User: The target is the bacterial nucleoid-associated protein KsCSTR_22120.

Target sequence: MKGFGNMTEMMKQMQKQAQKMQKQMEDAQRDLKERVIEATSGGGMITVHMNGKQEILSIKIDPEVVDPEDVQMLEDLILSAVSQALKKSQELYQSEMGKFTGGLNIPGMQGMFGG

Starting nanobody, numbered sequentially along the chain: EVQLVESGGGLVQPGGSLTLSCAASGFSISIFTMAWYRQAPGKKRELVAGIRASGRTFYDDSVKGRFTISRDNAKNSVYLQMNSLRAEDTAVYYCARDLGEGYESDVDVWGQGTLVTVSS

Predicted structure:
Amino acid sequence: MKGFGNMTEMMKQMQKQAQKMQKQMEDAQRDLKERVIEATSGGGMITVHMNGKQEILSIKIDPEVVDPEDVQMLEDLILSAVSQALKKSQELYQSEMGKFTGGLNIPGMQGMFGG
Amino acid sequence: EVQLVESGGGLVQPGGSLTLSCAASGFSISIFTMAWYRQAPGKKRELVAGIRASGRTFYDDSVKGRFTISRDNAKNSVYLQMNSLRAEDTAVYYCARDLGEGYESDVDVWGQGTLVTVSS
């Protein structure tokens, strides 16, 4: 019967730690939405801002790069800036969320955030 | 060019009030966290208040209840209402574009600063 009471206390501690972890993860995700990263292409002719949740916030295009006879160049520059912003956002997300997979010993939580 | 210009600093008596303004140009503040920092003589620059794109605000404990940060996205401006001013609030106040969580290392654009002096 003693091992029964120790198991119950262990499960309560695990539940408290899981709830704390979930709260911390929710806070981190909310904070990531407010983080802004910047990427540029064409020497600053295209500027993209994206948050840590991989949502595009703005695209600024310098009018000097807009040439109706060379739309392919504009498309390439936009693609380059957006791709860079996405990579930075993914790295930021993985860095911030990786704290929760490497810092806690909670069953079923390992490998939850790969990075 | 991206620029922040502060105004509204001056000499004020203890217990007085002052409103600082920050006009942004070259970008829209609507997607950014904007913040006020201050630097007193001989001290490091420290966060005073910030306001996120969502409108959520945060304050240093020393100014809570006395200072209010606000934003007006249509005017591309940020404001700091300072009430119940004390001598310890004397500093150069800087407007900042903050890319993160209100740490100085997350600021990528600084204003030139406006001096606030609280003295009798």

Every structure and binding outcome discussed here is a computational prediction, not an experimental measurement.

Would the nanobody with R52Y and V107A be expected to bind less well than its parent, the starting design?

Advisor: Yes, weaker binding is predicted. In the parent, Arg52 in CDR2 rests against target Glu34, while Val107 in CDR3 makes no lasting contact. The variant cannot be placed reliably on the target. Losing a positive charge beside a glutamate may hurt, but this step does not separate the mutations, and neither is kept.

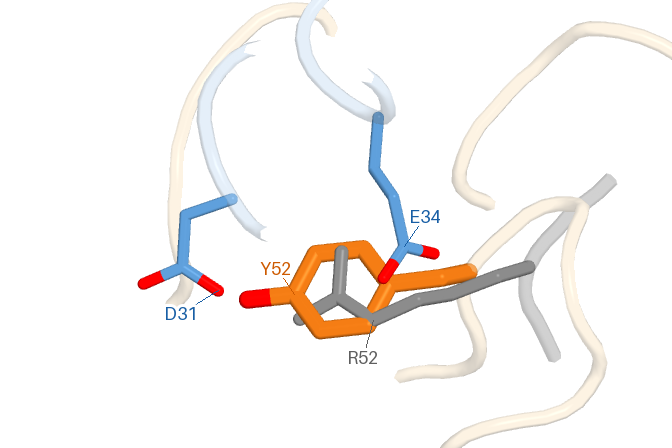
R52Y beside target Asp31 and Glu34, with the old side chain gray, the new one orange and target residues blue. The close-ups each come from a single predicted structure, whose polar contacts are dashed; the text counts only contacts that most of the models share.

User: Is a variant with L99Y and E101D predicted to bind less well?

Advisor: Yes, it is predicted to bind less well, so the parent stays. Leu99 in CDR3 packs against target Val36, a strand residue, and their backbones share a hydrogen bond. Binder Glu101 sits near the similarly charged target Asp31. No dependable binding arrangement emerges for the variant. Tyrosine may be too bulky, while aspartate retains the negative charge, but either could be responsible.

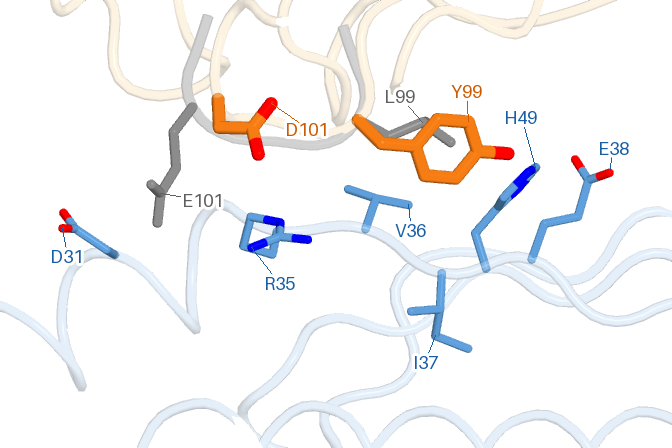
L99Y and E101D with target Asp31, Arg35, Val36, Ile37, Glu38 and His49.

User: Tell me whether R52H gains or loses affinity.

Advisor: It loses predicted affinity and is dropped. Where binder Arg52 lies against target Glu34 in the parent, the histidine variant has no well-defined placement. Histidine is shorter and mostly neutral, which suggests that this acidic part of the target helix favors arginine's reach, its charge or both.

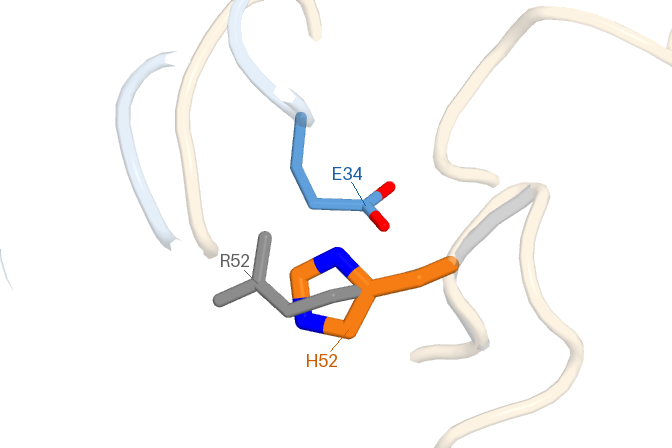
R52H laid onto the parent's pose, beside target Glu34.

User: What is the impact of L99D with G100P on binding strength?

Advisor: Computed binding strength decreases, and the parent is retained. Its Leu99 packs against target Val36 and its Gly100 grazes target Arg35, whereas the variant's contacts are uncertain. Aspartate would put a charge against a nonpolar side chain, and proline could distort CDR3 beside its backbone hydrogen bond. Their separate effects are unknown.

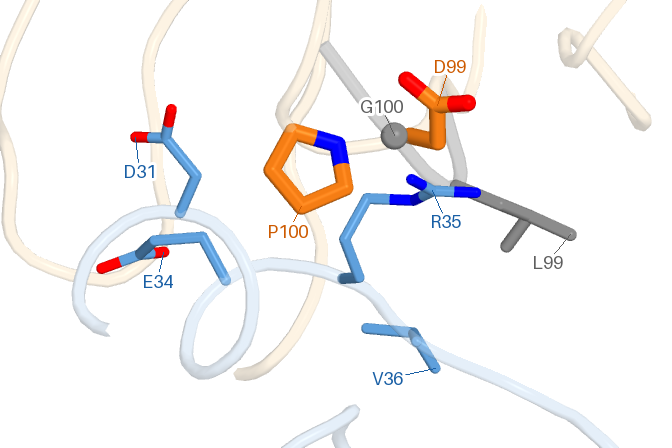
L99D and G100P laid onto the parent's pose, with target Asp31, Glu34, Arg35 and Val36.

User: Might R52Y combined with R97H be expected to bind more poorly?

Advisor: Yes, poorer binding is expected, so both are discarded. Binder Arg52 contacts target Glu34, and Arg97 in CDR3 forms a salt bridge with target Glu38. With both replaced, the complex is no longer modelled with confidence. Removing two positive charges facing acidic residues is a plausible cause.

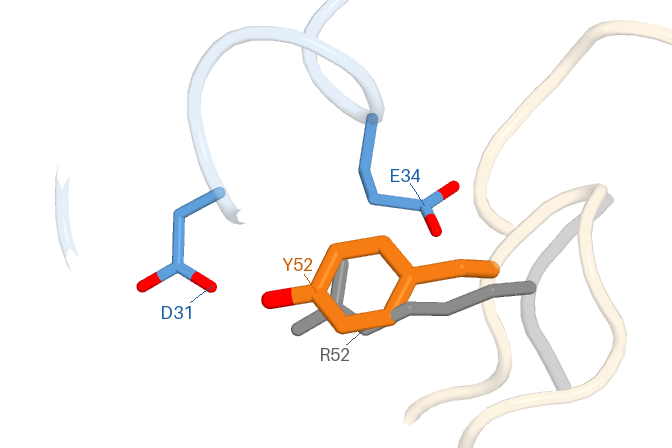
R52Y, one mutation of the pair, near target Asp31 and Glu34.

User: Will V107A alone let the binder engage the target more strongly?

Advisor: No, it is predicted to engage about as strongly, and the parent stays. Neither valine nor alanine makes a steady contact here, although binder Arg56 now packs against target Arg30. This tolerance points to R52Y as the likelier cause of the loss when the two are combined.

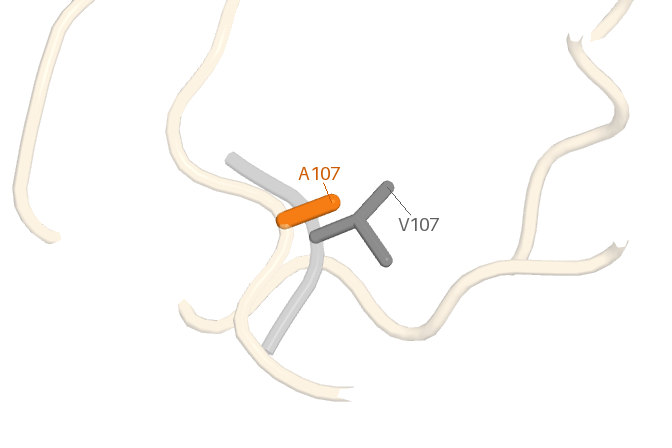
V107A, with no target residue close enough to be drawn.

User: Would weaker binding be expected from S54K with R56E?

Advisor: Yes, weaker binding is expected, and the pair is not kept. In CDR2, Ser54 hydrogen-bonds to target Glu34, and Arg56 lies near the positive target Arg30. Both new charges look complementary on paper, yet the variant finds no convincing fit. Losing serine's compact hydrogen bond may outweigh any attraction, though the glutamate could also be responsible.

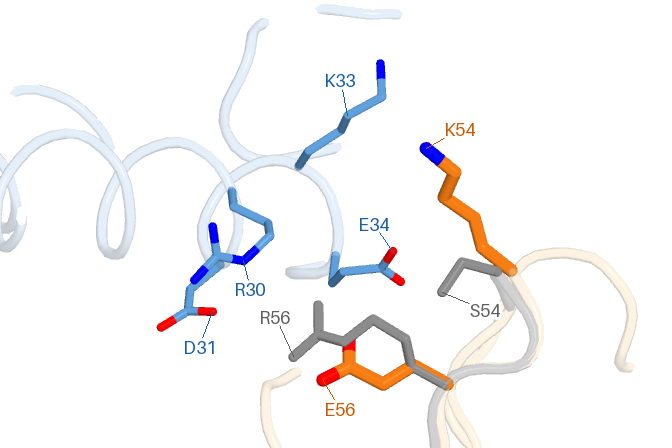
S54K and R56E laid onto the parent's pose, with target Arg30, Asp31, Lys33 and Glu34.

User: Is the G26Y variant predicted to bind less well?

Advisor: No, it is modelled to bind about as well, which leaves the parent in place. The backbone of Gly26 in CDR1 hydrogen-bonds to target Lys60, while tyrosine holds no consistent contact. Elsewhere, binder Arg56 gains packing against target Arg30. The hydrogen bond appears dispensable, or its loss is offset.

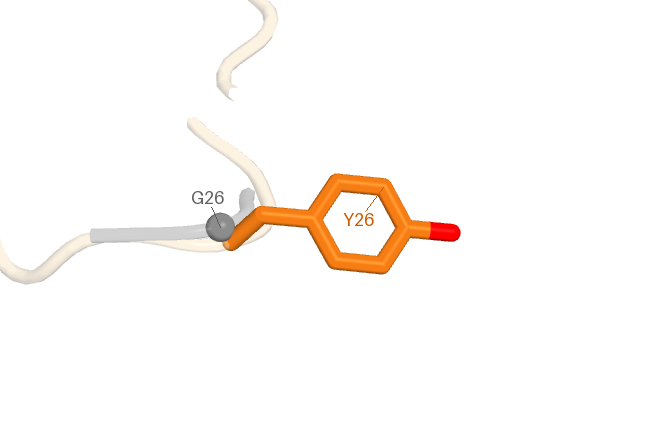
G26Y, with no target residue near enough to show.

User: Tell me whether affinity rises or falls with A53E.

Advisor: Predicted affinity falls, so alanine stays. Ala53 in CDR2 only brushes target Glu34, and the variant's position on the target is unresolved. A larger, negative side chain next to that glutamate probably brings repulsion or crowding.

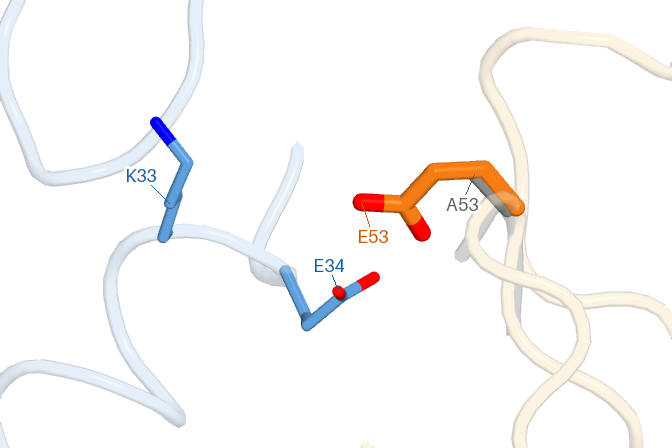
A53E laid onto the parent's pose, near target Lys33 and Glu34.

User: Identify the impact of R97Y on binding strength.

Advisor: Modelled binding strength decreases, and the mutation is dropped. Tyrosine cannot reproduce the salt bridge from binder Arg97 to target Glu38, and no reliable complex emerges. Because this mutation comes alone, it supports the inference that the charge pair helps anchor CDR3.

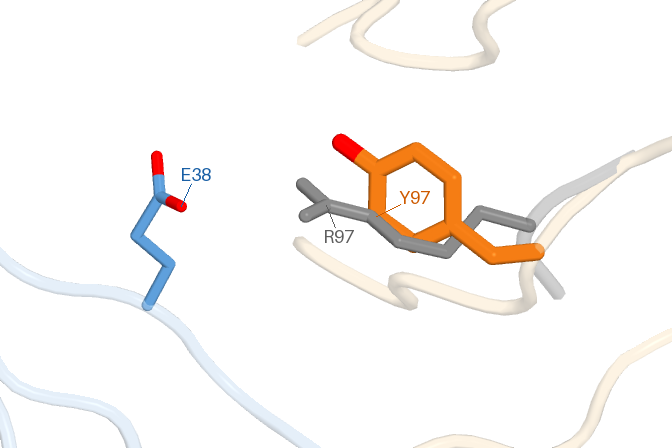
R97Y laid onto the parent's pose, beside target Glu38.

User: Might the D106H variant be expected to bind more poorly?

Advisor: No, similar binding is expected, and the parent is unchanged. Aspartate and histidine at this CDR3 position both merely skim target Arg35. Despite the opposite charges in the parent, so marginal a contact seems to contribute little.

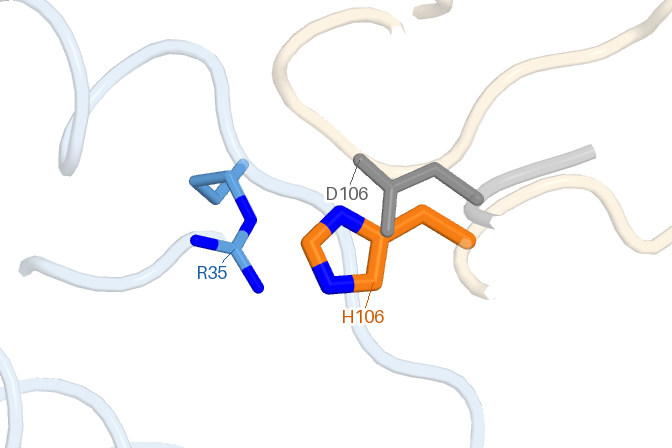
D106H near target Arg35.

User: Will F32Y let the binder engage more strongly?

Advisor: No, less strongly according to the prediction, so phenylalanine stays. Phe32 in CDR1 nestles against target Val36 and His49, while the tyrosine variant cannot be positioned with confidence. The only addition is a hydroxyl, which may lack room or a hydrogen-bond partner in this patch.

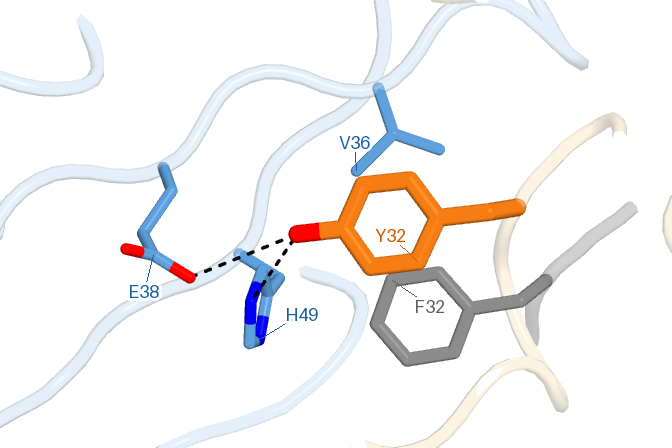
F32Y with target Val36, Glu38 and His49.

User: Would I31L with S54K be expected to bind less well than the parent?

Advisor: Yes, weaker binding is predicted, and neither is carried forward. Ile31 in CDR1 packs against target His49 and Leu57, and binder Ser54 hydrogen-bonds to target Glu34. The variant has no settled binding mode. Both pairs containing S54K fare worse, which casts suspicion on lysine, but leucine's different branching may matter too.

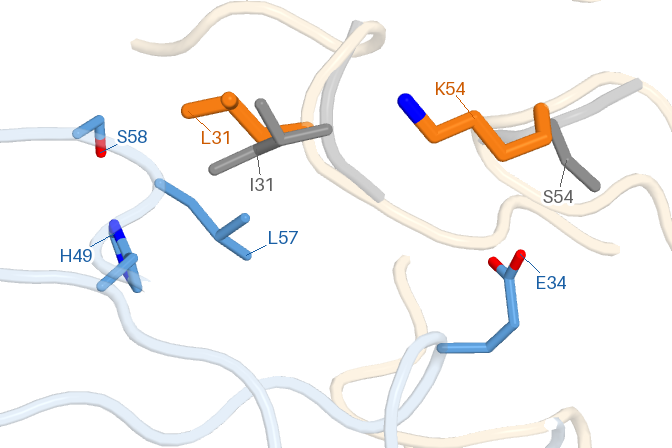
I31L and S54K laid onto the parent's pose, with target Glu34, His49, Leu57 and Ser58.

User: Does E101K weaken predicted binding?

Advisor: No, predicted binding is about the same, so the parent remains. Binder Glu101 sits near the negative target Asp31, whereas lysine only lightly touches target Arg35 and Leu92. Binder Arg56 also picks up packing against target Arg30. Reversing the charge removes an apparent repulsion, but that alone seems insufficient.

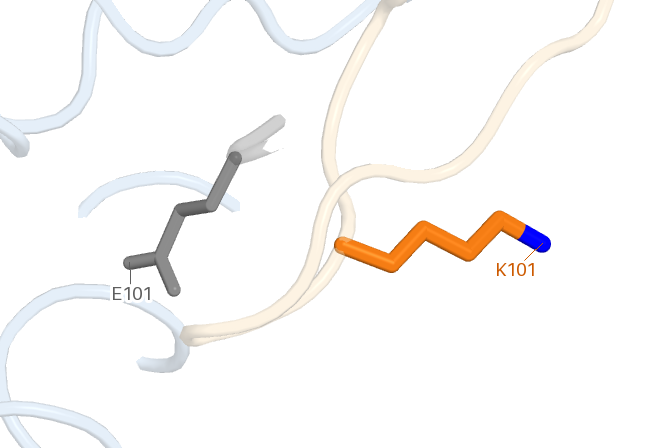
E101K with the parent laid onto the variant's pose and no target residue close enough to be drawn.

User: Tell me whether F32S with E101Y gains or loses affinity.

Advisor: It loses computed affinity and is set aside. In the parent, Phe32 covers target Val36 and His49, and Glu101 lies near target Asp31. The variant's placement is too uncertain to assign contacts. Small, polar serine probably gives up the ring's packing, which could mask whatever tyrosine does at position 101.

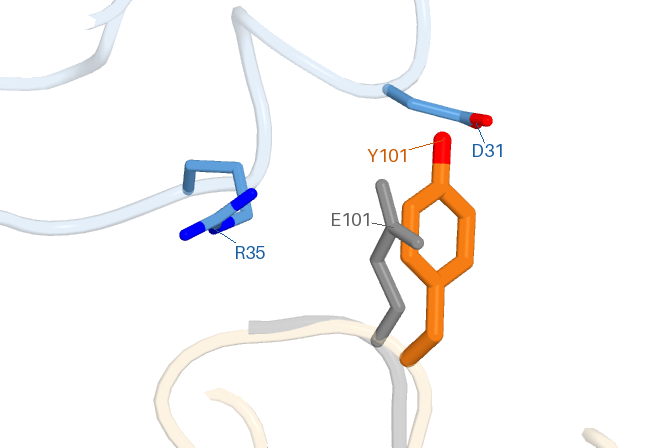
E101Y, one mutation of the pair, laid onto the parent's pose near target Asp31 and Arg35.

User: Identify the impact of E101L on binding strength.

Advisor: Predicted binding strength increases greatly, and this variant becomes the parent. In place of a glutamate near the like-charged target Asp31, leucine packs against target Asp31, Glu34 and Arg35. Binder Arg52 also gains a salt bridge to Asp31. Since lysine removes the negative charge without a benefit, the gain probably depends on leucine fitting against the carbon portions of these charged residues, perhaps helping Arg52 reach its partner.

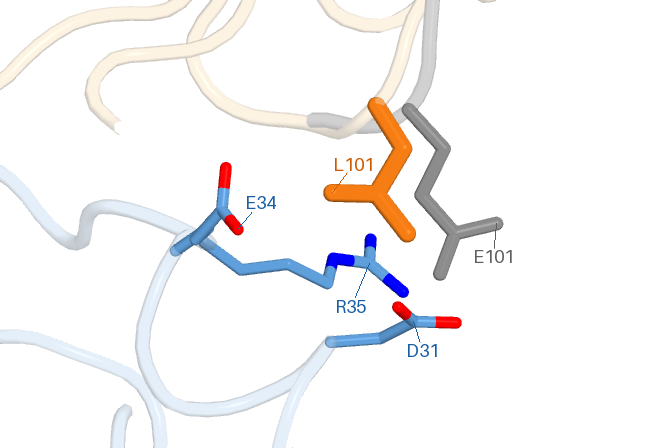
E101L with target Asp31, Glu34 and Arg35.

User: Might adding I31Y and R52F to this parent be expected to weaken binding?

Advisor: Yes, far poorer binding is expected, so the E101L parent stays. Its Ile31 lies against target His49 and Leu57, and its Arg52 pairs with target Asp31 while resting on Glu34. The variant yields no trustworthy arrangement. Phenylalanine cannot form the salt bridge and tyrosine may crowd the strand surface, but their shares of the loss are unknown.

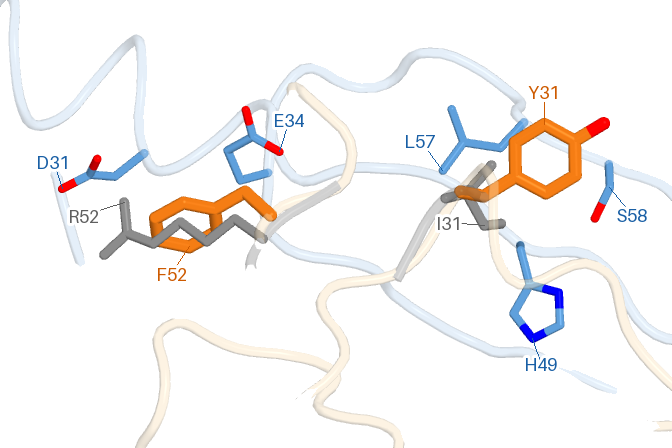
I31Y and R52F with target Asp31, Glu34, His49, Leu57 and Ser58.

User: Will D98T with Y103N let the binder engage more strongly?

Advisor: Yes, it is predicted to engage more strongly, and both mutations are kept. Neither CDR3 position contacts the target steadily before or after, so direct contacts do not explain the gain. Elsewhere, target Glu34 gains a salt bridge with binder Arg52 and a backbone hydrogen bond with binder Ser54. A change in loop shape may seat CDR2 better, though neither mutation can be credited alone.

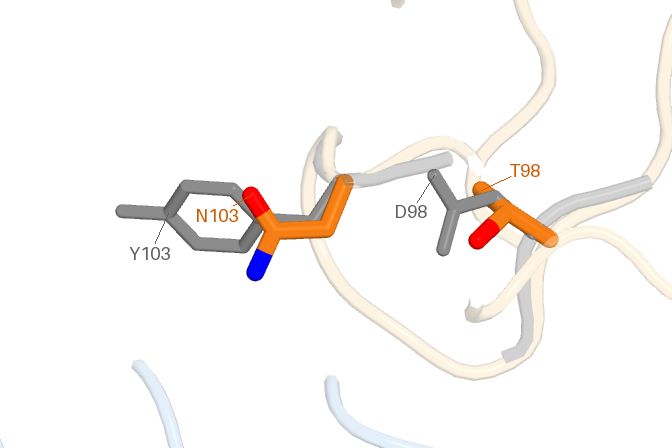
D98T and Y103N, with no target residue near enough to show.

User: Which design is best overall?

Advisor: The one carrying D98T, E101L and Y103N. It is predicted to bind far better than the starting nanobody, with moderate confidence in the modelled interface.

Its sequence is: EVQLVESGGGLVQPGGSLTLSCAASGFSISIFTMAWYRQAPGKKRELVAGIRASGRTFYDDSVKGRFTISRDNAKNSVYLQMNSLRAEDTAVYYCARTLGLGNESDVDVWGQGTLVTVSS

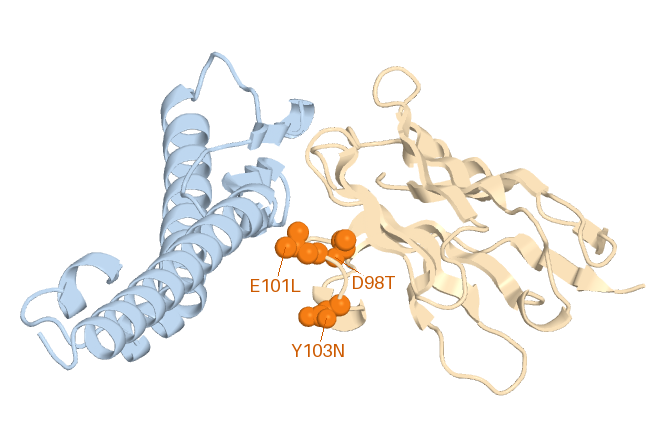
The whole final complex, with the target pale blue, the binder pale orange and the D98T, E101L and Y103N side chains as orange spheres.

User: What does this target want from a binder?

Advisor: The predictions favor arginines facing its acidic residues: binder Arg52 against target Asp31 and Glu34, and binder Arg97 against target Glu38. Around Glu34 they favor small binder residues, with Ala53 and Ser54 supplying hydrogen bonds, and a nonpolar leucine at 101 over either glutamate or lysine.

On the target's strands, they favor closely fitting hydrophobic side chains: binder Ile31 on His49 and Leu57, binder Phe32 on Val36 and His49, and binder Leu99 on Val36, with its backbone hydrogen bond intact. The evidence for positions 31, 54 and 99 comes only from paired mutations, as does the apparently indirect benefit of binder Thr98 and Asn103.

The predictions argue against replacing either anchoring arginine, adding a hydroxyl to Phe32 or putting glutamate at position 53. Charge matching alone is a poor guide here, because side-chain size and packing also appear to matter.